The starting design is a 72-residue minibinder that lays two helices against a bacterial transcriptional activator domain-containing protein from Streptomyces. The target sequence shown may be just one domain of that protein.

Target: MNHCENVDHDRVLRARTLLLGSGTINVHEEIDAYRVLTGVSPVVYLPRLARALLEFGTSGPRNPATRLPVLSEAAAAAERMDTAEPGRAPLLLEILEARREELHALGRTEEALAVGEEMARAAGEGPGTPGGGPGTPGGGPGTPGRRTV

Starting design: GPSLEEIQQDYRDTVAFILGKAAERAAEHRRQGGKGSPEADRILAKNLPELLSLEYEAYKHPLKEYAERQAQ

The two are predicted to dock like this:
């Protein structure tokens, strides 16, 4: 039995209690609860964390410079989702598009371009594009060495 | 990885905690003459099934991983 700090356990219990009985949900408290719960149930709470951060980052702060860190955390949460999760790629692409828009609004064009390249990678990470992998046309130039393991 | 017993016990403990908290809120509401609003009771009635469903979905993942380990 590990002896994790009681603080971590108590934080989990408080997060569960907040989500169960919260009347009007403070968006910061909700996001923090999801952050805590991804530590114990990442498969179900990472999508909720990513979505809550995306919503807050697109409609909460008025300044693009303050929205960007929120959207970056949203992207990181979506990237941590199981790659077999069918909602992962669409959510990640939506978050990256929002980040790209904020970077453009700030005139940070090179960074927006880099996000566009990241979006292209995320769109190609679906289960259907292994280099030389199973299935469809083995005559294509997909060699096994191109697959990410 | 965790044993089947550990996975099952963690799920039971989590469900018991959530149900216990819901029961505490219901009992507190009755003792205080409904000091919580009817909206607070409605929100609890919505949130309890949602949380239980999320934890059941979370529980299925370590079970699947356990089964995969046993098949190797």
């Amino acid at each position: 039995m590990n002896h994790c700090e009681n603080v971590d356990h108590d934080r989990v219990l408080r997060a569960r209690t907040l989500l169960l009985g919260s009347g009007t949900i403070n968006v910061h408290e909700e996001i923090d609860a999801y952050r805590v719960l991804t530590g114990v149930s990442p498969v179900v709470y990472l999508p909720r964390l990513a979505r809550a951060l995306l919503e807050f980052g697109t409609s909460g702060p008025r300044n693009p410079a303050t929205r960007l860190p929120v959207l970056s955390e949203a992207a990181a949460a979506a990237e941590r989702m199981d790659t077999a999760e069918p909602g992962r790629a669409p959510l990640l692409l939506e978050i990256l598009e929002a980040r790209r828009e904020e970077l453009h609004a700030l005139g940070r064009t090179e960074e927006a371009l880099a996000v566009g390249e990241e979006m292209a990678r995320a769109a190609g990470e679906g289960p259907g594009t292994p280099g030389g992998g199973p299935g469809t046309p083995g005559g294509g130039p997909g060699t096994p060495g191109r697959r990410t393991v | 990885g965790p044993s089947l017993e550990e996975i099952q016990q963690d799920y039971r403990d989590t469900v018991a905690f959530i149900l216990g908290k819901a029961a505490e809120r219901a009992a507190e509401h009755r003792r205080q003459g409904g000091k919580g609003s009817p909206e607070a009771d409605r929100i609890l009635a919505k949130n309890l099934p949602e949380l239980l469903s999320l934890e059941y979905e979370a529980y299925k993942h370590p079970l699947k991983e356990y089964a995969e380990r046993q098949a190797q």

The binder's first helix rests Thr14 and Phe17 on a patch formed by the target's Leu13 and Arg16. Its second helix runs from the target's loop at Gly23, across Leu19 and Leu20, to a helical stretch bearing Val43, Val44, Tyr45 and Arg48.

All structures here are computed, so every effect on binding is a prediction rather than a measurement. Each candidate makes one edit to the parent sequence, meaning the best design so far, and is compared with it.

The first candidate, p.Leu54Phe, replaces a second-helix leucine that lies against the target's Val44, Tyr45 and Arg48. The modelled interaction gets much weaker. No reliable pose emerges, perhaps because a rigid ring cannot fit where the leucine does.

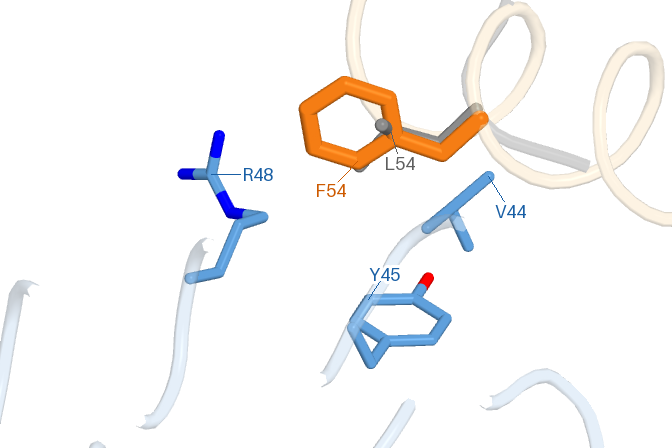
The p.Leu54Phe edit beside target Val44, Tyr45 and Arg48, with the old side chain gray, the new one orange and target residues blue. The close-ups each come from a single predicted structure, whose polar contacts are dashed; the description keeps to bonds found in a majority of the models.

In the same helix, p.Asn47Arg changes an asparagine that touches the target's Leu20 and hydrogen-bonds to the backbone of Leu19 and Leu20. The modelled interaction gets stronger. Arginine bonds instead to the backbone of the target's Gly21 and Gly23 and leans on Ile25, while binder Ile43 gains contact with target Ser22. A long hydrogen-bond donor probably suits this loop, where glycines leave the backbone accessible. This candidate becomes the parent sequence.

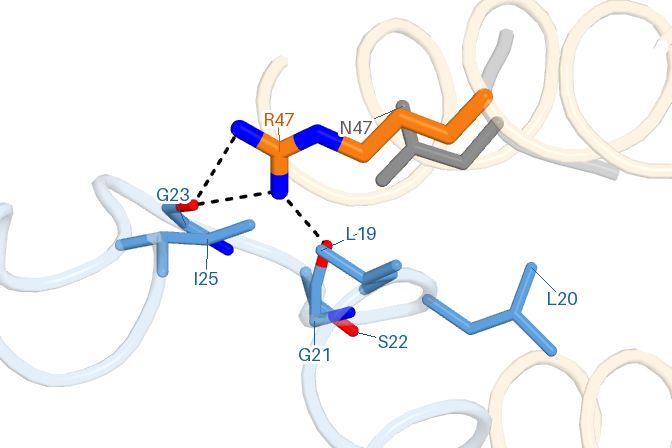
The p.Asn47Arg edit with target Leu19, Leu20, the Gly21–Gly23 loop and Ile25.

Near the binder's N terminus, p.Pro2Gly alters a loop proline that touches the target's His3. The result is a far weaker modelled interaction. Glycine keeps no lasting contact, and its flexibility may loosen this end of the chain, though the contacts hardly explain so large an effect.

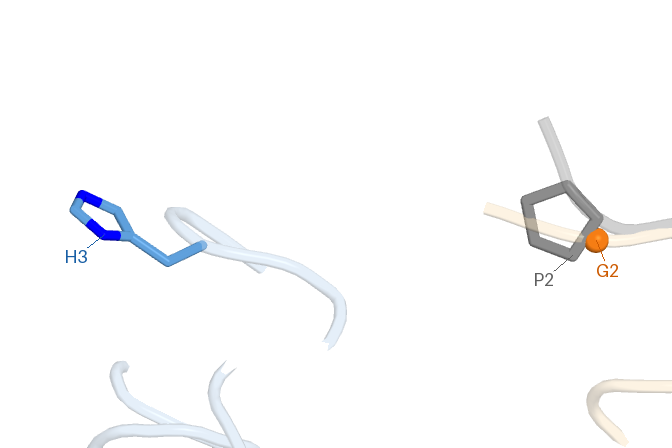
The p.Pro2Gly edit near target His3.

The edit p.Arg25Tyr replaces a first-helix arginine that hydrogen-bonds to the backbone of the target's Thr17. The modelled interaction weakens sharply. Tyrosine lies against the target's Gly21 and Ser22 without that bond, and the distant binder Leu54 loses target Val44. The ring may shift how the whole binder sits.

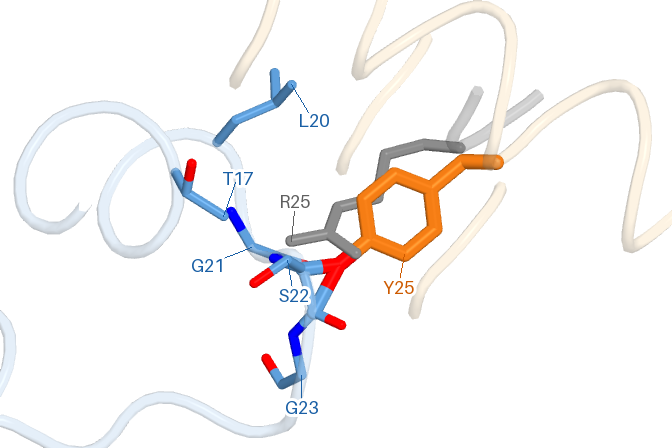
The p.Arg25Tyr edit with target Thr17, Leu20, Gly21, Ser22 and Gly23.

With p.Phe17Tyr, a hydroxyl is added to the first-helix ring that rests on the target's Leu13 and Arg16. The modelled interaction becomes much weaker. Tyrosine still touches Leu13 and hydrogen-bonds to its backbone and to target Thr17, but it leaves Arg16. New hydrogen bonds need not compensate for lost packing, especially as a polar group must shed water to form them.

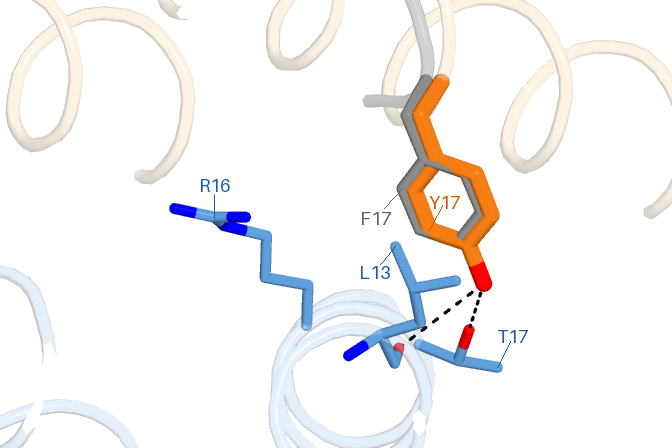
The p.Phe17Tyr edit among target Leu13, Arg16 and Thr17.

Next, p.Ile43Tyr changes the second-helix isoleucine that sits against the target's Ser22 and Gly23. This greatly weakens the modelled interaction. The binder has no dependable placement, which suggests too little room for a ring beside the loop.

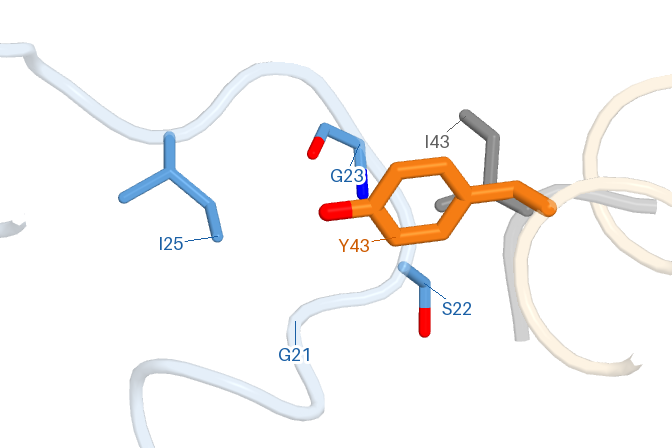
The p.Ile43Tyr variant laid onto the parent's pose, with target Gly21, Ser22, Gly23 and Ile25.

Farther along that helix, p.Ala58Val enlarges an alanine touching the target's Val44. The modelled interaction gets weaker. Valine reaches the target's Ser41 and Tyr45 as well as Val44, but binder Phe17 loses target Arg16. Extra bulk here may lever another part of the interface apart.

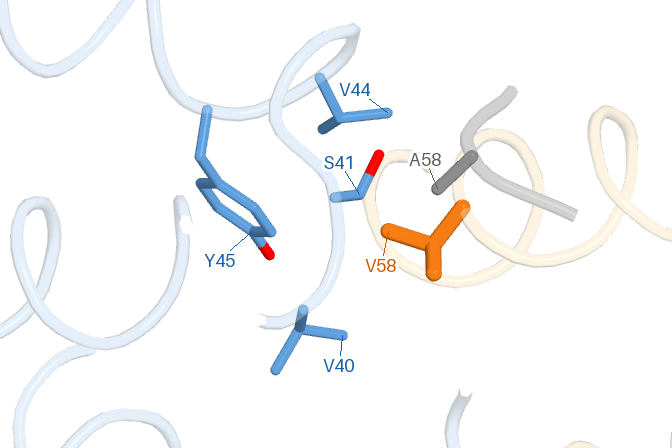
The p.Ala58Val edit with target Val40, Ser41, Val44 and Tyr45.

At the same alanine facing target Val44, p.Ala58Tyr introduces an aromatic ring. The modelled interaction is far weaker, and no trustworthy pose is found. Taken with the valine result, this suggests a tight space where the penalty grows with side-chain size.

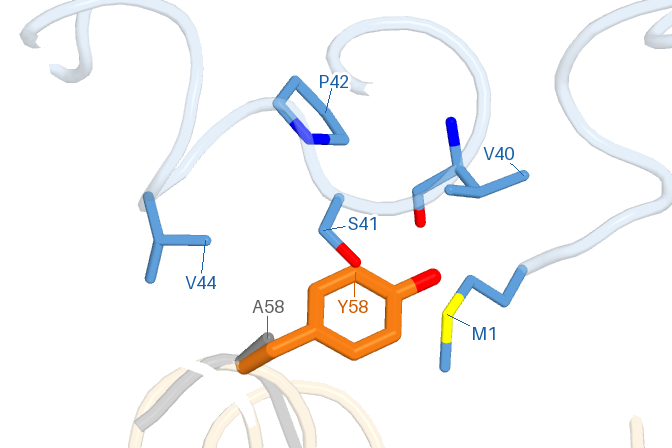
The p.Ala58Tyr variant laid onto the parent's pose, near target Val40, Ser41, Pro42 and Val44.

The candidate p.Leu51Tyr replaces a mid-helix leucine nestled against the target's Leu19 and Leu20. A much weaker modelled interaction follows. The pose becomes uncertain, plausibly because a larger side chain with a polar tip disrupts the close fit among leucines.

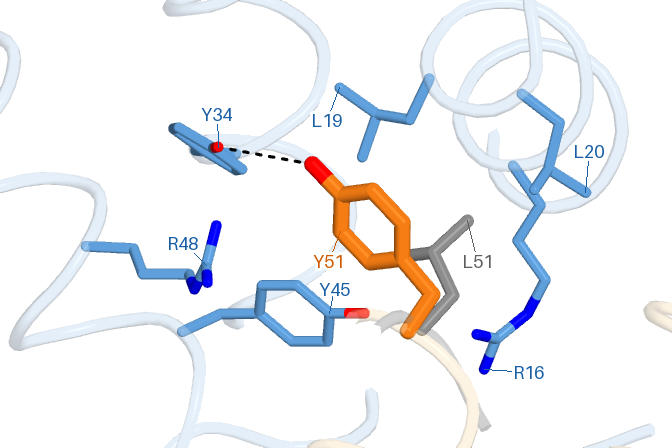
The p.Leu51Tyr edit with target Arg16, Leu19, Leu20, Tyr34, Tyr45 and Arg48.

With p.Ile43Lys, a flexible, charged side chain replaces the isoleucine beside target Ser22 and Gly23. The modelled interaction weakens. Lysine only grazes the target's Thr24. Binder Arg47 gains contact with target Leu20 but loses both its bonds to the loop, and binder Arg25 loses its bond to target Thr17. The isoleucine may therefore help hold these polar contacts in position.

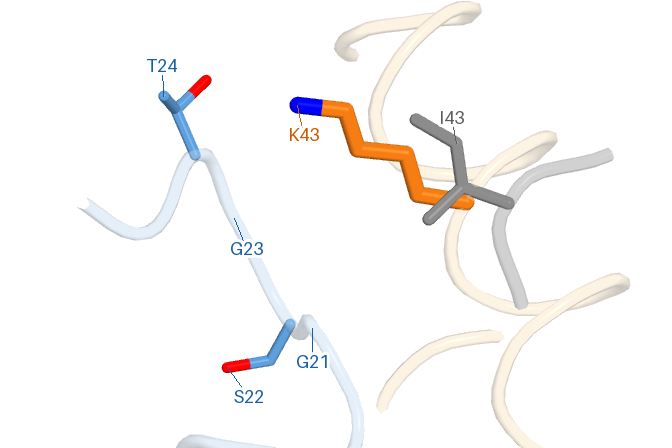
The p.Ile43Lys edit with target Gly21, Ser22, Gly23 and Thr24.

One position along, p.Leu44Lys changes a leucine lying on the target's Leu20. The modelled interaction gets markedly weaker. Lysine makes no consistent contact, binder Arg47 loses its bond to target Gly21, and binder Leu54 comes off target Val44. A charge is probably a poor cover for this hydrophobic patch.

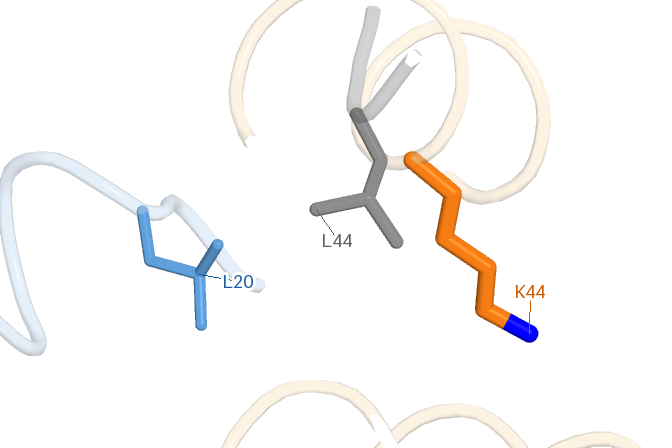
The p.Leu44Lys edit beside target Leu20.

The edit p.Ile43Phe puts a wholly nonpolar ring in place of the isoleucine contacting target Ser22 and Gly23. Here the modelled interaction is much weaker, with no convincing pose. Since phenylalanine fares like tyrosine, shape is a likelier problem than the hydroxyl.

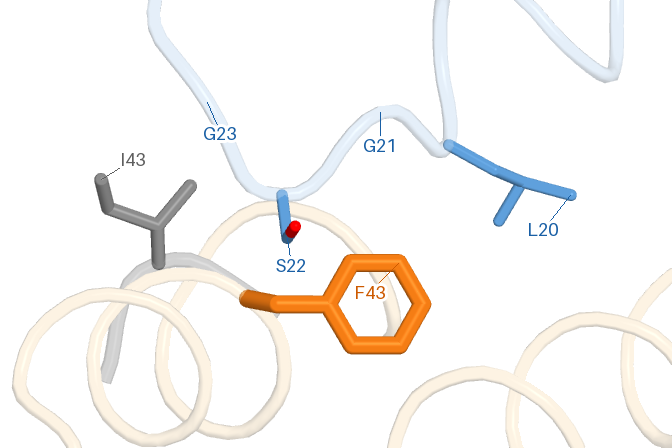
The p.Ile43Phe edit with target Leu20, Gly21, Ser22 and Gly23.

Back on the first helix, p.Phe17Leu substitutes a smaller hydrophobic side chain for the ring on target Leu13 and Arg16. The modelled interaction weakens greatly. Leucine touches only Leu13, and binder Leu54 loses target Val44. Both replacements at position 17 give up Arg16, so phenylalanine's ability to span the two target residues probably matters.

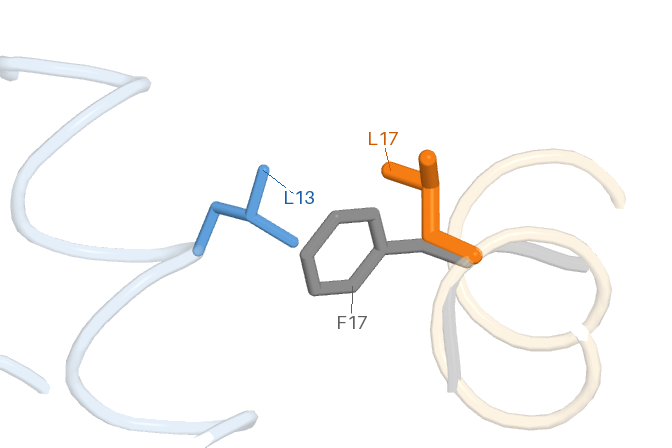
The p.Phe17Leu edit beside target Leu13, with the old binder laid onto the new pose.

The candidate p.Glu55Leu removes a second-helix glutamate that forms a salt bridge with the target's Arg16 and a hydrogen bond with Tyr45. The modelled interaction gets far weaker. With no reliable pose, the cause is unclear: the edit both removes polar bonds and puts hydrophobic bulk beside a charge.

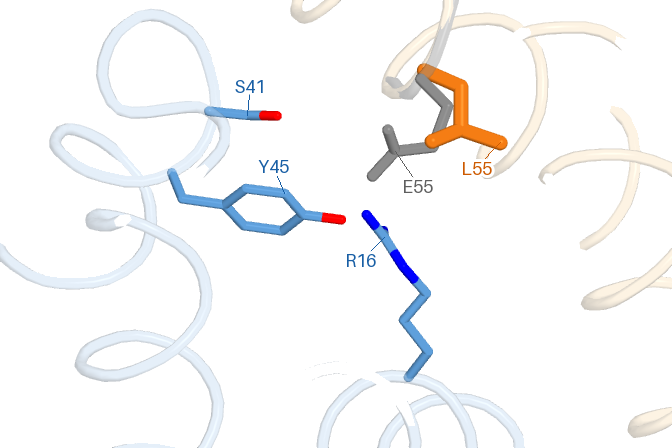
The p.Glu55Leu variant laid onto the parent's pose, with target Arg16, Ser41 and Tyr45.

Late in the second helix, p.Pro62Lys replaces a proline that has no stable contact with the target. The modelled interaction becomes stronger. Lysine hydrogen-bonds to the backbone of the target's Val40, probably adding an anchor at the edge of the interface. Removing proline may also let the helix form more regularly. This edit joins Arg47 in the parent sequence.

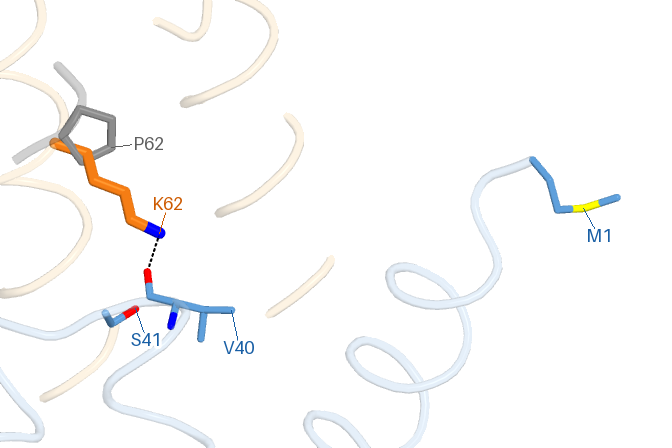
The p.Pro62Lys edit with target Met1, Val40 and Ser41.

The edit p.Arg25Gln revisits the arginine bonded to the backbone of target Thr17. The modelled interaction stays about the same. Glutamine bonds to the backbone of the target's Ser22 instead, while binder Lys21 loses contact with Thr17. Unlike tyrosine, a flexible polar side chain seems able to stand in here, but the parent sequence keeps arginine.

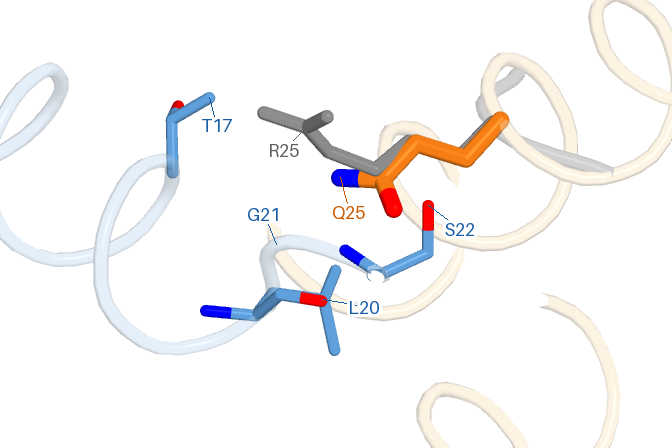
The p.Arg25Gln edit with target Thr17, Leu20, Gly21 and Ser22.

One helical turn away, p.Lys21Leu replaces a lysine resting on the target's Thr17. The modelled interaction is essentially unchanged. Leucine touches target Leu20 as well as Thr17, so an added hydrophobic contact does not guarantee a gain. The edit is not carried forward.

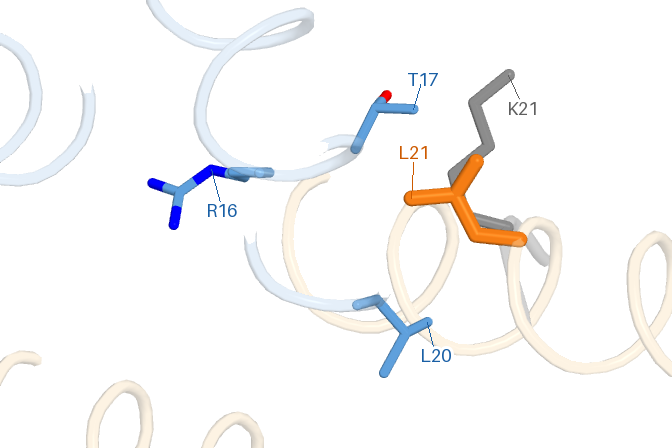
The p.Lys21Leu edit with target Arg16, Thr17 and Leu20.

On the second helix, p.Ala40Ser adds a hydroxyl to an alanine that just brushes the target's Ser22. There is little change in the modelled interaction. Serine makes the same glancing contact, suggesting a peripheral position, and the parent sequence retains alanine.

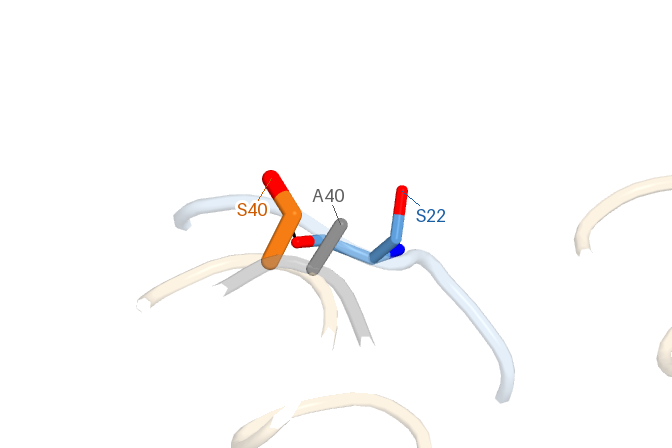
The p.Ala40Ser edit near target Ser22.

With p.Glu55Ser, a short polar side chain replaces the glutamate bonded to target Arg16 and Tyr45. The modelled interaction holds roughly level. Serine scarcely reaches Arg16 and makes neither bond, so the salt bridge appears dispensable in this parent. Leucine's penalty, seen in an earlier parent, more likely reflects its bulk or hydrophobicity. Glutamate is kept.

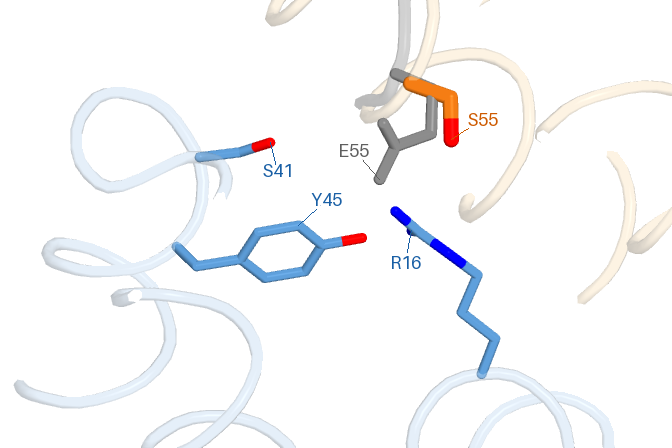
The p.Glu55Ser edit with target Arg16, Ser41 and Tyr45.

The best design overall carries p.Asn47Arg and p.Pro62Lys. Its modelled interaction is much stronger than that of the starting design, and its interface is predicted with confidence.

Final design: GPSLEEIQQDYRDTVAFILGKAAERAAEHRRQGGKGSPEADRILAKRLPELLSLEYEAYKHKLKEYAERQAQ

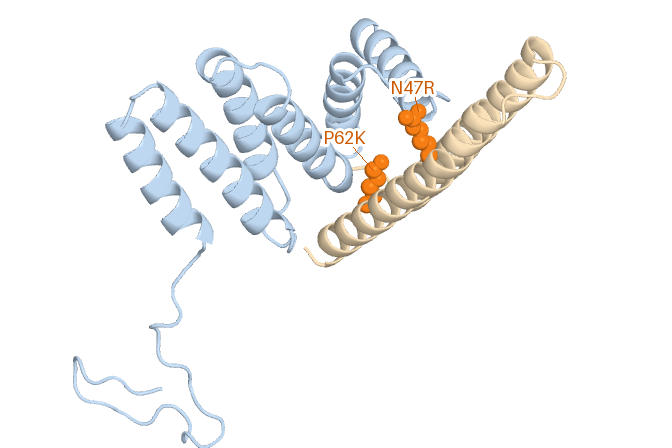
The final complex, with the target pale blue, the binder pale orange and the side chains that differ from the start as orange spheres.

For this target, the predictions favor a closely fitted hydrophobic core. On the binder, that means Phe17 across the target's Leu13 and Arg16, Leu44, Leu48 and Leu51 around its Leu20, and Leu54 and a small Ala58 against its Val44. Binder Ile43 suits the target's loop at Ser22 and Gly23.

Around that core, the predictions favor long donors that reach the target's backbone: binder Arg47 to Gly21 and Gly23, and binder Lys62 to Val40. Binder position 25 accepts arginine or glutamine, position 55 accepts glutamate or serine, and positions 21 and 40 tolerate the changes tried.

The changes to avoid in the binder, as modelled, are aromatic rings at 25, 43, 51, 54 and 58, even modest extra bulk at 58, lysine at 43 or 44, leucine at 55, tyrosine or leucine at 17, and glycine in place of Pro2.